# Fitting a nanobody to the strands of an antitoxin

How can a binder cover greasy side chains without stranding the polar groups between them? The target, an antitoxin from unclassified Candidatus Gastranaerophilales, poses this problem with a site of strands and loops where aromatic rings lie among acids and amides. Every structure and every effect on binding described here is predicted by computation, not measured.

Target sequence (possibly one domain of the protein): MKTRFYYQIDYIDENGFANYIDTFCENKLKKAKKHWKILSLAQACISRDTYFVLDMYSYQEDETGLAIDDTDEWIKQILPERK

Starting nanobody: QVQLQESGGGLVQAGGSLRLSCAASGSTSKIYSMGWYRQAPGKEREFVAAITIAGITNYADSVKGRFTISRDNAKNTVYLQMNSLKPEDTAVYYCAVNDFRYSNTIYWGQGTQVTVSS

Predicted structure:
């Protein structure tokens, strides 16, 4: 088995629930950050109670390179940075 | 598929406290947000509180300062500590979760009755 990573942008609605936006391969973090920033700048014109997050996830692949179902794990929020 | 089991509801006098729990089972590795909605008789279901996997909380204005949401990610369980309860808090409370794979879909619990007497 091999651990792989991906990045995902979600829209967090006013109730705090996530809505899928887009997914990026593990070698596309810079592209994902750029996309997040574009969406977040546009969001400032719409609502103060909602926002976009960029998160990192892992999953497992079998020996044949197929993703193993139900192995996805949230690793961390990349953007916005938390402090 | 996610199955939800709420507990902790009941009858309490005004000013009292209750702690609701909701345990998720099934395909739980992908749960992003967990939260609570409530519905009083003759009213629409309304948002109460939610917490993301990163620990970011949201509350309805009517419960801020009185209710506290928390979660235990290892147990896939969300808690709602309800303090300073009022008769207006009387409702069926529903656990709600979404997962990051199907983030546009909310899974609902069966509901637990909370009754606050004056």

Numbering runs sequentially along each chain, without an antibody scheme. Each variant is compared with the working design, the best one up to that point.

## CDR1 and CDR2 on the strands and nearby loops

The binder's Ser27, in CDR1, only grazes the target's Asp70. What does S27N do?

Prediction: The edit is tolerated, and the working design stays as it is. Asn27 hydrogen-bonds to Asp70, but a bond to a loop that is probably exposed to water may be worth little.

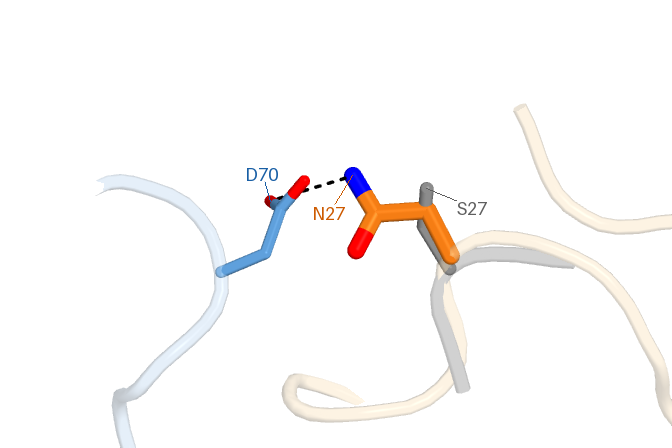
S27N beside the target's Asp70, with the old side chain gray, the new one orange and target residues blue. Dashes in these pictures mark polar contacts in a single prediction; the text follows the consensus of the predictions, so the two can differ.

Tyr32 of CDR1 rests against the target's Ile12, Ala18 and Asp55, and hydrogen-bonds to Asp55. How does Y32W fare?

Prediction: It is severely damaging and is dropped. The variant cannot be placed reliably on the target. Tryptophan is bulkier and lacks the hydroxyl, so it may fit neither the space nor the acid.

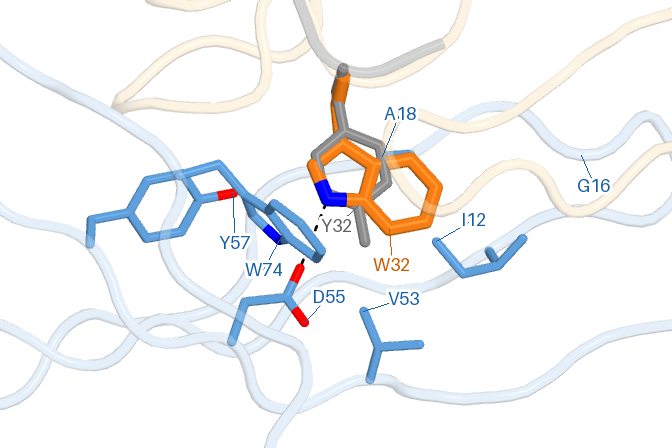
Y32W among the target's Ile12, Ala18, Asp55 and Tyr57.

In CDR2, Ile53 leans on the target's Trp74. What follows from I53F?

Prediction: Heavy damage rules this edit out. No dependable binding arrangement emerges, so the cause is uncertain, though a ring may be the wrong shape for this spot.

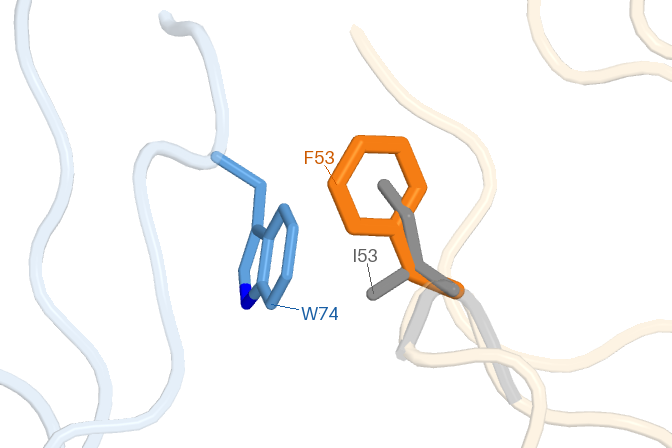
I53F near the target's Trp74, with the variant laid onto the earlier design's pose.

The binder's Ser33 touches the target's Phe17 and hydrogen-bonds to the backbone of Gly16. Its Ala54 meets the target's Trp74 and bonds through its backbone to Arg82. What about S33N/A54V?

Prediction: The pair is strongly damaging and is discarded, with no trustworthy model of the complex. Both edits enlarge small residues, which suggests crowding, but either could be responsible.

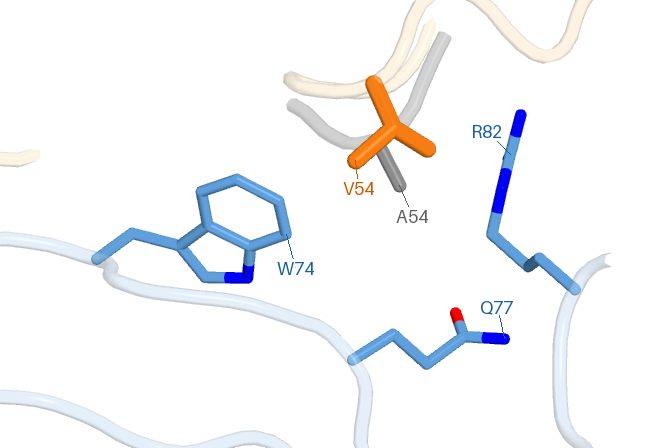
A54V with the target's Trp74, Gln77 and Arg82.

The binder's Ser27 still lies at the fringe of the target's Asp70. What does the positive charge of S27K change?

Prediction: Essentially nothing; the edit is tolerated but not adopted. Lys27 lies against Asp70 without forming a salt bridge. Serine, asparagine and lysine perform alike, so this position appears peripheral.

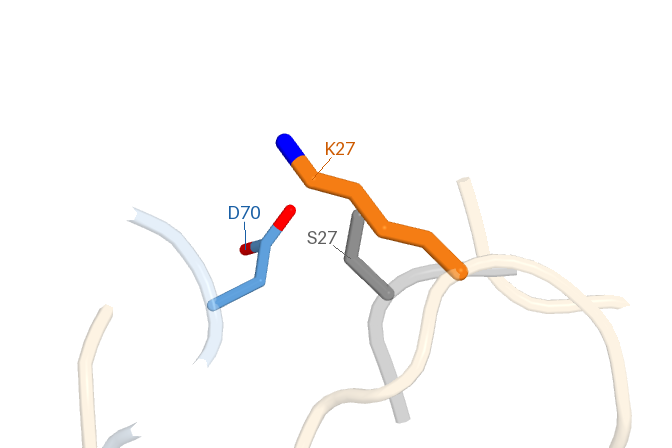
S27K next to the target's Asp70.

Lys30 in CDR1 brushes the target's Asp70, while Ile106 in CDR3 contacts its Phe17. How does K30Y/I106L compare?

Prediction: The pair is advantageous and enters the working design. Tyr30 lies against Asp70 and Asp72 and hydrogen-bonds to the Asp70 backbone, while Leu106 keeps the Phe17 contact. A ring with a polar tip plausibly suits this loop, although the gain cannot be assigned to one edit.

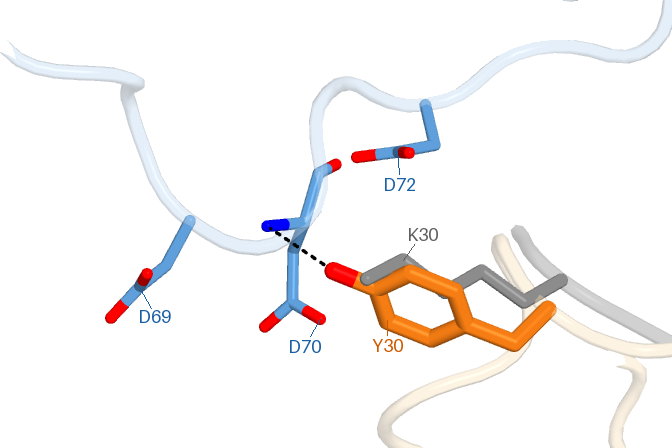
K30Y by the target's Asp69, Asp70 and Asp72.

The binder's Gly55 scarcely reaches the target's Arg82, and its Arg101 has no lasting partner. What comes of G55T/R101K?

Prediction: These edits are tolerated, leaving the working design unchanged. Thr55 and Lys101 engage the target no more than their predecessors. The binder's Ile56 loses contact with Arg82, apparently at little cost.

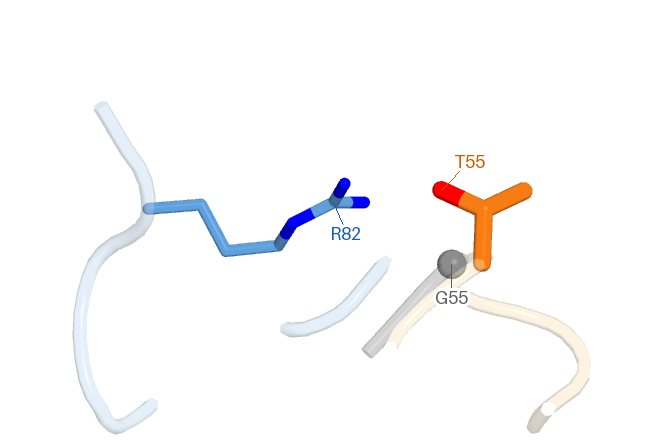
G55T near the target's Arg82.

I53L offers the target's Trp74 an isomer of the binder's isoleucine that already contacts it. Does the shape matter?

Prediction: Leucine is damaging, though less so than phenylalanine, and Ile53 stays. Leu53 still meets Trp74. The binder's Ile56 loses Arg82, but that also happened harmlessly in the previous variant. The contacts leave the result unexplained; branching close to the backbone may be what position 53 needs.

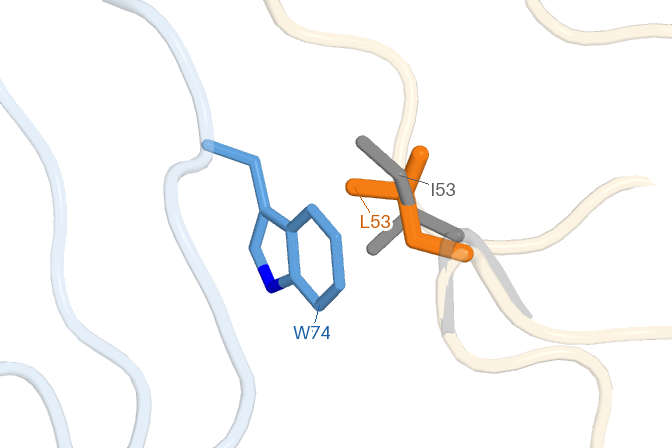
I53L against the target's Trp74.

## CDR3 along the strands

The binder's Asn104 makes only faint contact with the target's Ala18 and Asn19. What is the effect of N104H?

Prediction: It is highly advantageous and is carried forward. The His104 backbone hydrogen-bonds to Asn19, as does the binder's Ser103, and the binder's Tyr102 pairs backbone to backbone with the target's Tyr20. Histidine may therefore act indirectly, settling CDR3 alongside the strand.

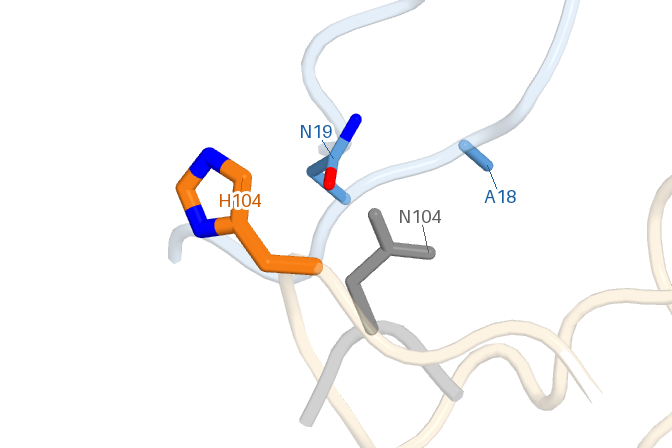
N104H beside the target's Ala18 and Asn19.

Phe100 of CDR3 sits on the target's Tyr57 and bonds through its backbone to Gln8. How does F100R turn out?

Prediction: Arginine proves advantageous and joins the working design. It keeps both contacts and adds side-chain hydrogen bonds to the target's Tyr6 and Gln8, plus a salt bridge to Asp72. Its long stem seems to stand in for the ring, while its charged tip serves polar groups that phenylalanine cannot.

Neighbours adjust too. The binder's Tyr30 trades its Asp70 contacts for a hydrogen bond to Asp72, which Ser29 now touches, and Ser103 moves its bond from Asn19 to the Tyr20 backbone.

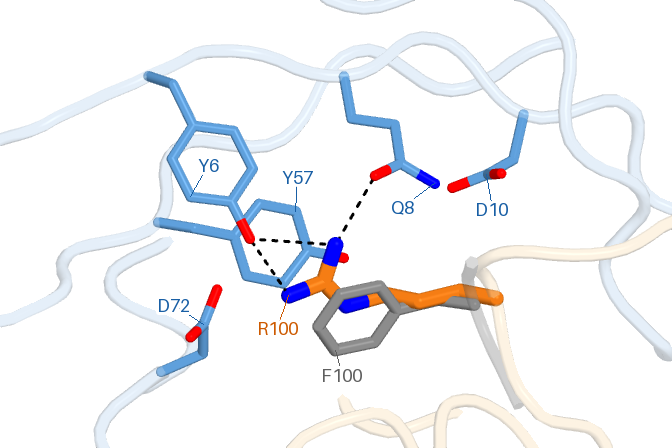
F100R with the target's Tyr6, Gln8, Tyr57 and Asp72.

## Around the target's Asn15 and Phe17

The binder's Val97 just skims the target's Phe17. What does the extra carbon of V97I bring?

Prediction: The edit is neutral, so valine remains. Ile97 has no persistent target contact, suggesting that the added bulk does not reach the interface.

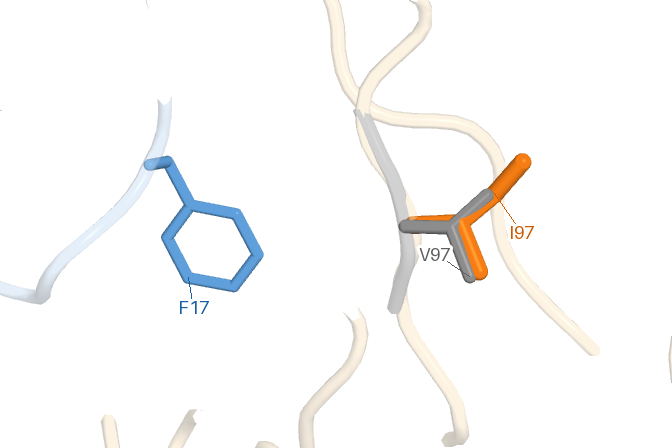
V97I near the target's Phe17.

Asn58 of CDR2 touches the target's Asn15 and hydrogen-bonds to the Glu14 backbone. Where does N58F leave the design?

Prediction: It is tolerated, with no gain to carry forward. Phe58 gives up the bond and spreads across Asn15, Gly16 and Tyr51. Broader packing may roughly repay the lost polar contact.

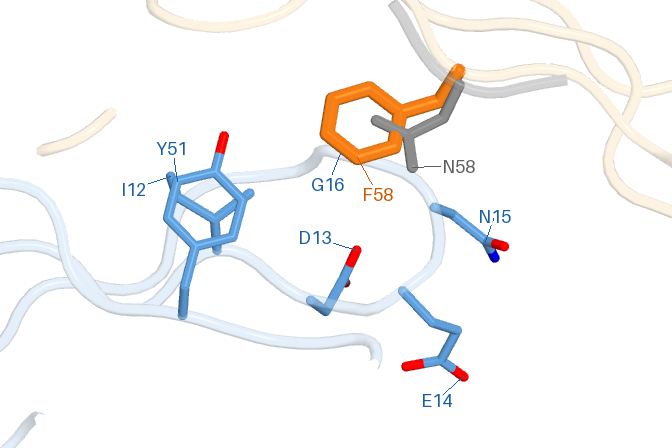
N58F by the target's Glu14, Asn15, Gly16 and Tyr51.

The binder's Arg101 now glances off the target's Tyr20, and its Leu106 contacts Phe17. What happens with R101Y/L106I?

Prediction: The combination is damaging and is set aside. Tyr101 finds no stable partner, and Ile106 still meets Phe17. The binder's Arg100 gains a bond to Tyr57, but the Tyr102 backbone pairing, Ser103's packing against Asn19 and Tyr30's bond to Asp72 all disappear. CDR3 may have shifted, through either edit or both.

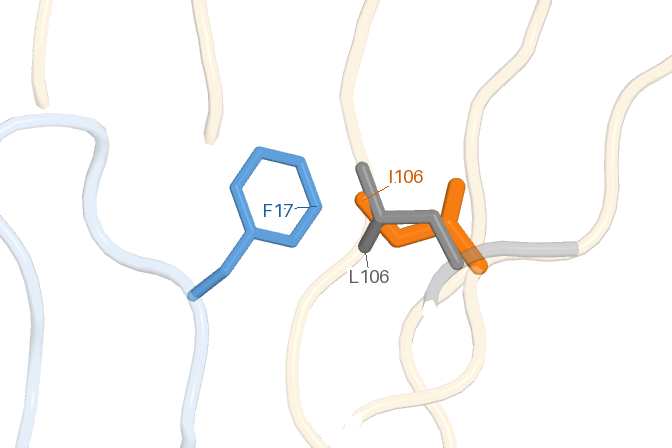
L106I against the target's Phe17.

The binder's Gly35 is barely within reach of the target's Phe17, and its Ile56 lightly touches Tyr51, Gln77 and Arg82. How does G35S/I56R fare?

Prediction: Severe damage results, and neither edit is kept. Ser35 makes no steady contact, while Arg56 lies on Tyr51. The binder's Phe47 and Ala50 lose Phe17, and Tyr37 loses its bond to Asn15. Serine might crowd the cradle around Phe17, or arginine might sit poorly near Arg82; this variant cannot separate the two.

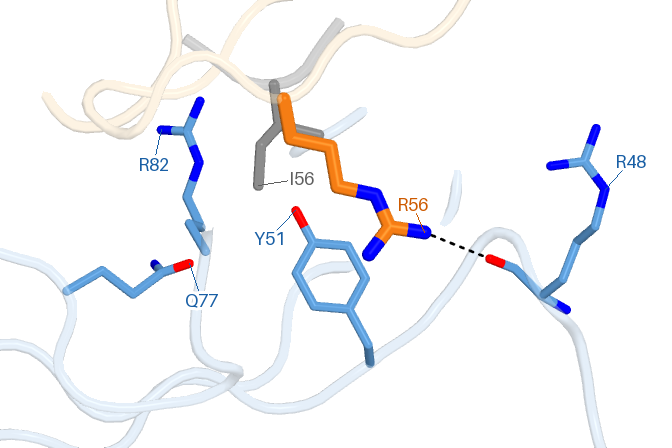
I56R among the target's Arg48, Tyr51, Gln77 and Arg82.

## Beside the target's Asp55 and Trp74

The binder's Tyr32 continues to cover the target's Ile12 and Ala18 and to bond with Asp55. What does Y32D do?

Prediction: It is badly damaging, so tyrosine stays. Asp32 retains Ala18 and bonds to Tyr57, but abandons Ile12 and sits close to the target's Asp10 and Asp55. The binder's Ser33 gains a bond to the Ala18 backbone, while Asn98, Ser103 and Tyr30 each lose a contact. Charge repulsion probably compounds the loss of the ring.

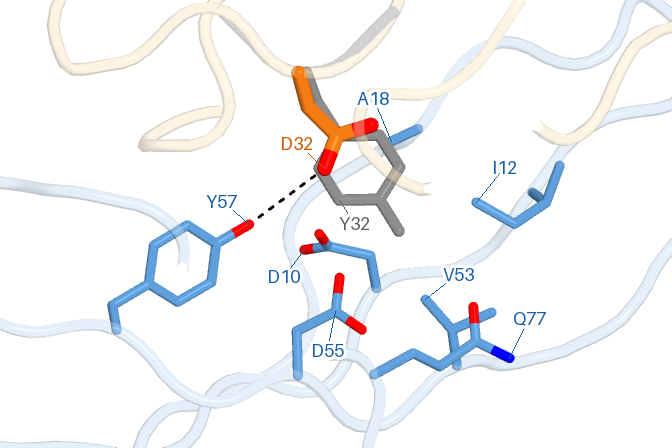
Y32D with the target's Asp10, Ile12, Ala18, Asp55 and Tyr57.

Y32R/S33T replaces that same tyrosine along with the binder's Ser33, which meets the target's Gly16 backbone and Phe17. What is the result?

Prediction: This pair is also strongly damaging and is not retained. Arg32 forms salt bridges with Asp10 and Asp55 and contacts Ala18 and Tyr57, but leaves Ile12. Thr33 preserves serine's contacts. The binder's Ser29 and Tyr30 find new bonds to Asp70 and Asp69 respectively, while Tyr30's bond to Asp72 and the Tyr102 backbone pairing are lost.

Threonine may share the blame. Still, all three replacements at position 32 suggest that tyrosine's particular fit matters more than matching charges.

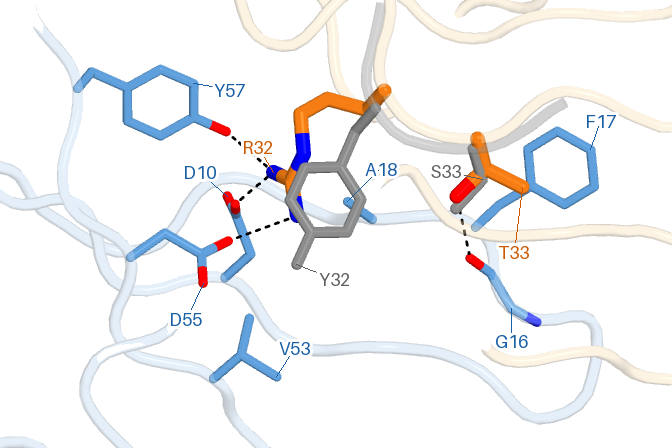
Y32R/S33T with the target's Asp10, Gly16, Phe17, Asp55 and Tyr57.

I53V shortens the binder side chain that leans on the target's Trp74. How does it compare?

Prediction: Valine is tolerated, and the working design keeps isoleucine. Val53 still contacts Trp74. Both residues branch at the beta carbon, unlike leucine and phenylalanine, supporting the inference that this shape matters.

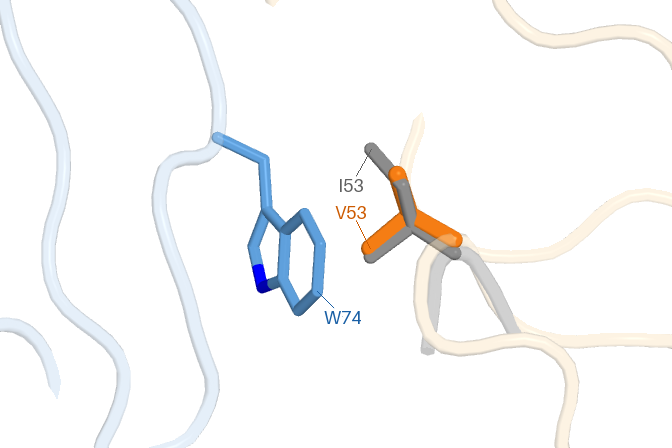
I53V beside the target's Trp74.

## What this target wants from a binder

The best design carries K30Y/F100R/N104H/I106L. It is predicted to be far better than the start, and its interface is modelled with confidence.

Final nanobody: QVQLQESGGGLVQAGGSLRLSCAASGSTSYIYSMGWYRQAPGKEREFVAAITIAGITNYADSVKGRFTISRDNAKNTVYLQMNSLKPEDTAVYYCAVNDRRYSHTLYWGQGTQVTVSS

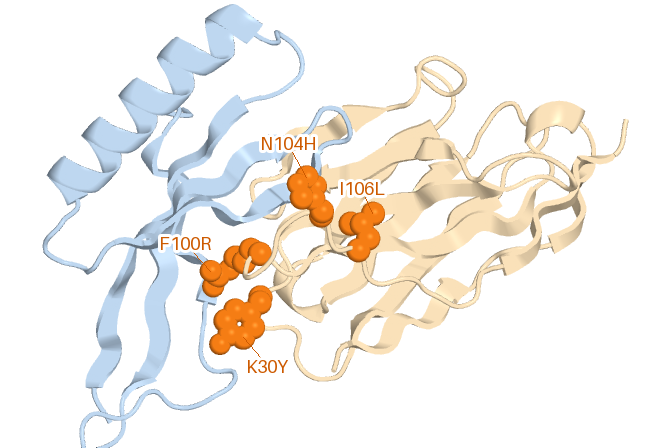
The whole final complex, with the target pale blue, the binder pale orange and side chains that differ from the start as orange spheres.

The predictions favor enclosing the target's Phe17 with the binder's Ser33, Tyr37, Phe47, Ala50, Ala96, Asn98 and Leu106, a mix of small and hydrophobic side chains. They favor tyrosine at binder position 32, combining packing with a bond to Asp55, and isoleucine or valine at 53 against Trp74.

In CDR3, they favor arginine at 100 to reach the target's Tyr6, Gln8 and Asp72, and histidine at 104, which accompanies backbone bonding along Asn19 and Tyr20. Tyr30 and Leu106 are supported only as a pair. Binder positions 27, 58 and 97 accept the alternatives tried without predicted gain.

The predictions argue against tryptophan or a charged residue at 32, and leucine or phenylalanine at 53. Enlarging the small residues at 33, 35 and 54 looks risky, as do Arg56 and Tyr101, though each was tried only alongside another edit. Above all, they disfavor gaining a local contact at the expense of the packing around Phe17 or the backbone pairing with Tyr20.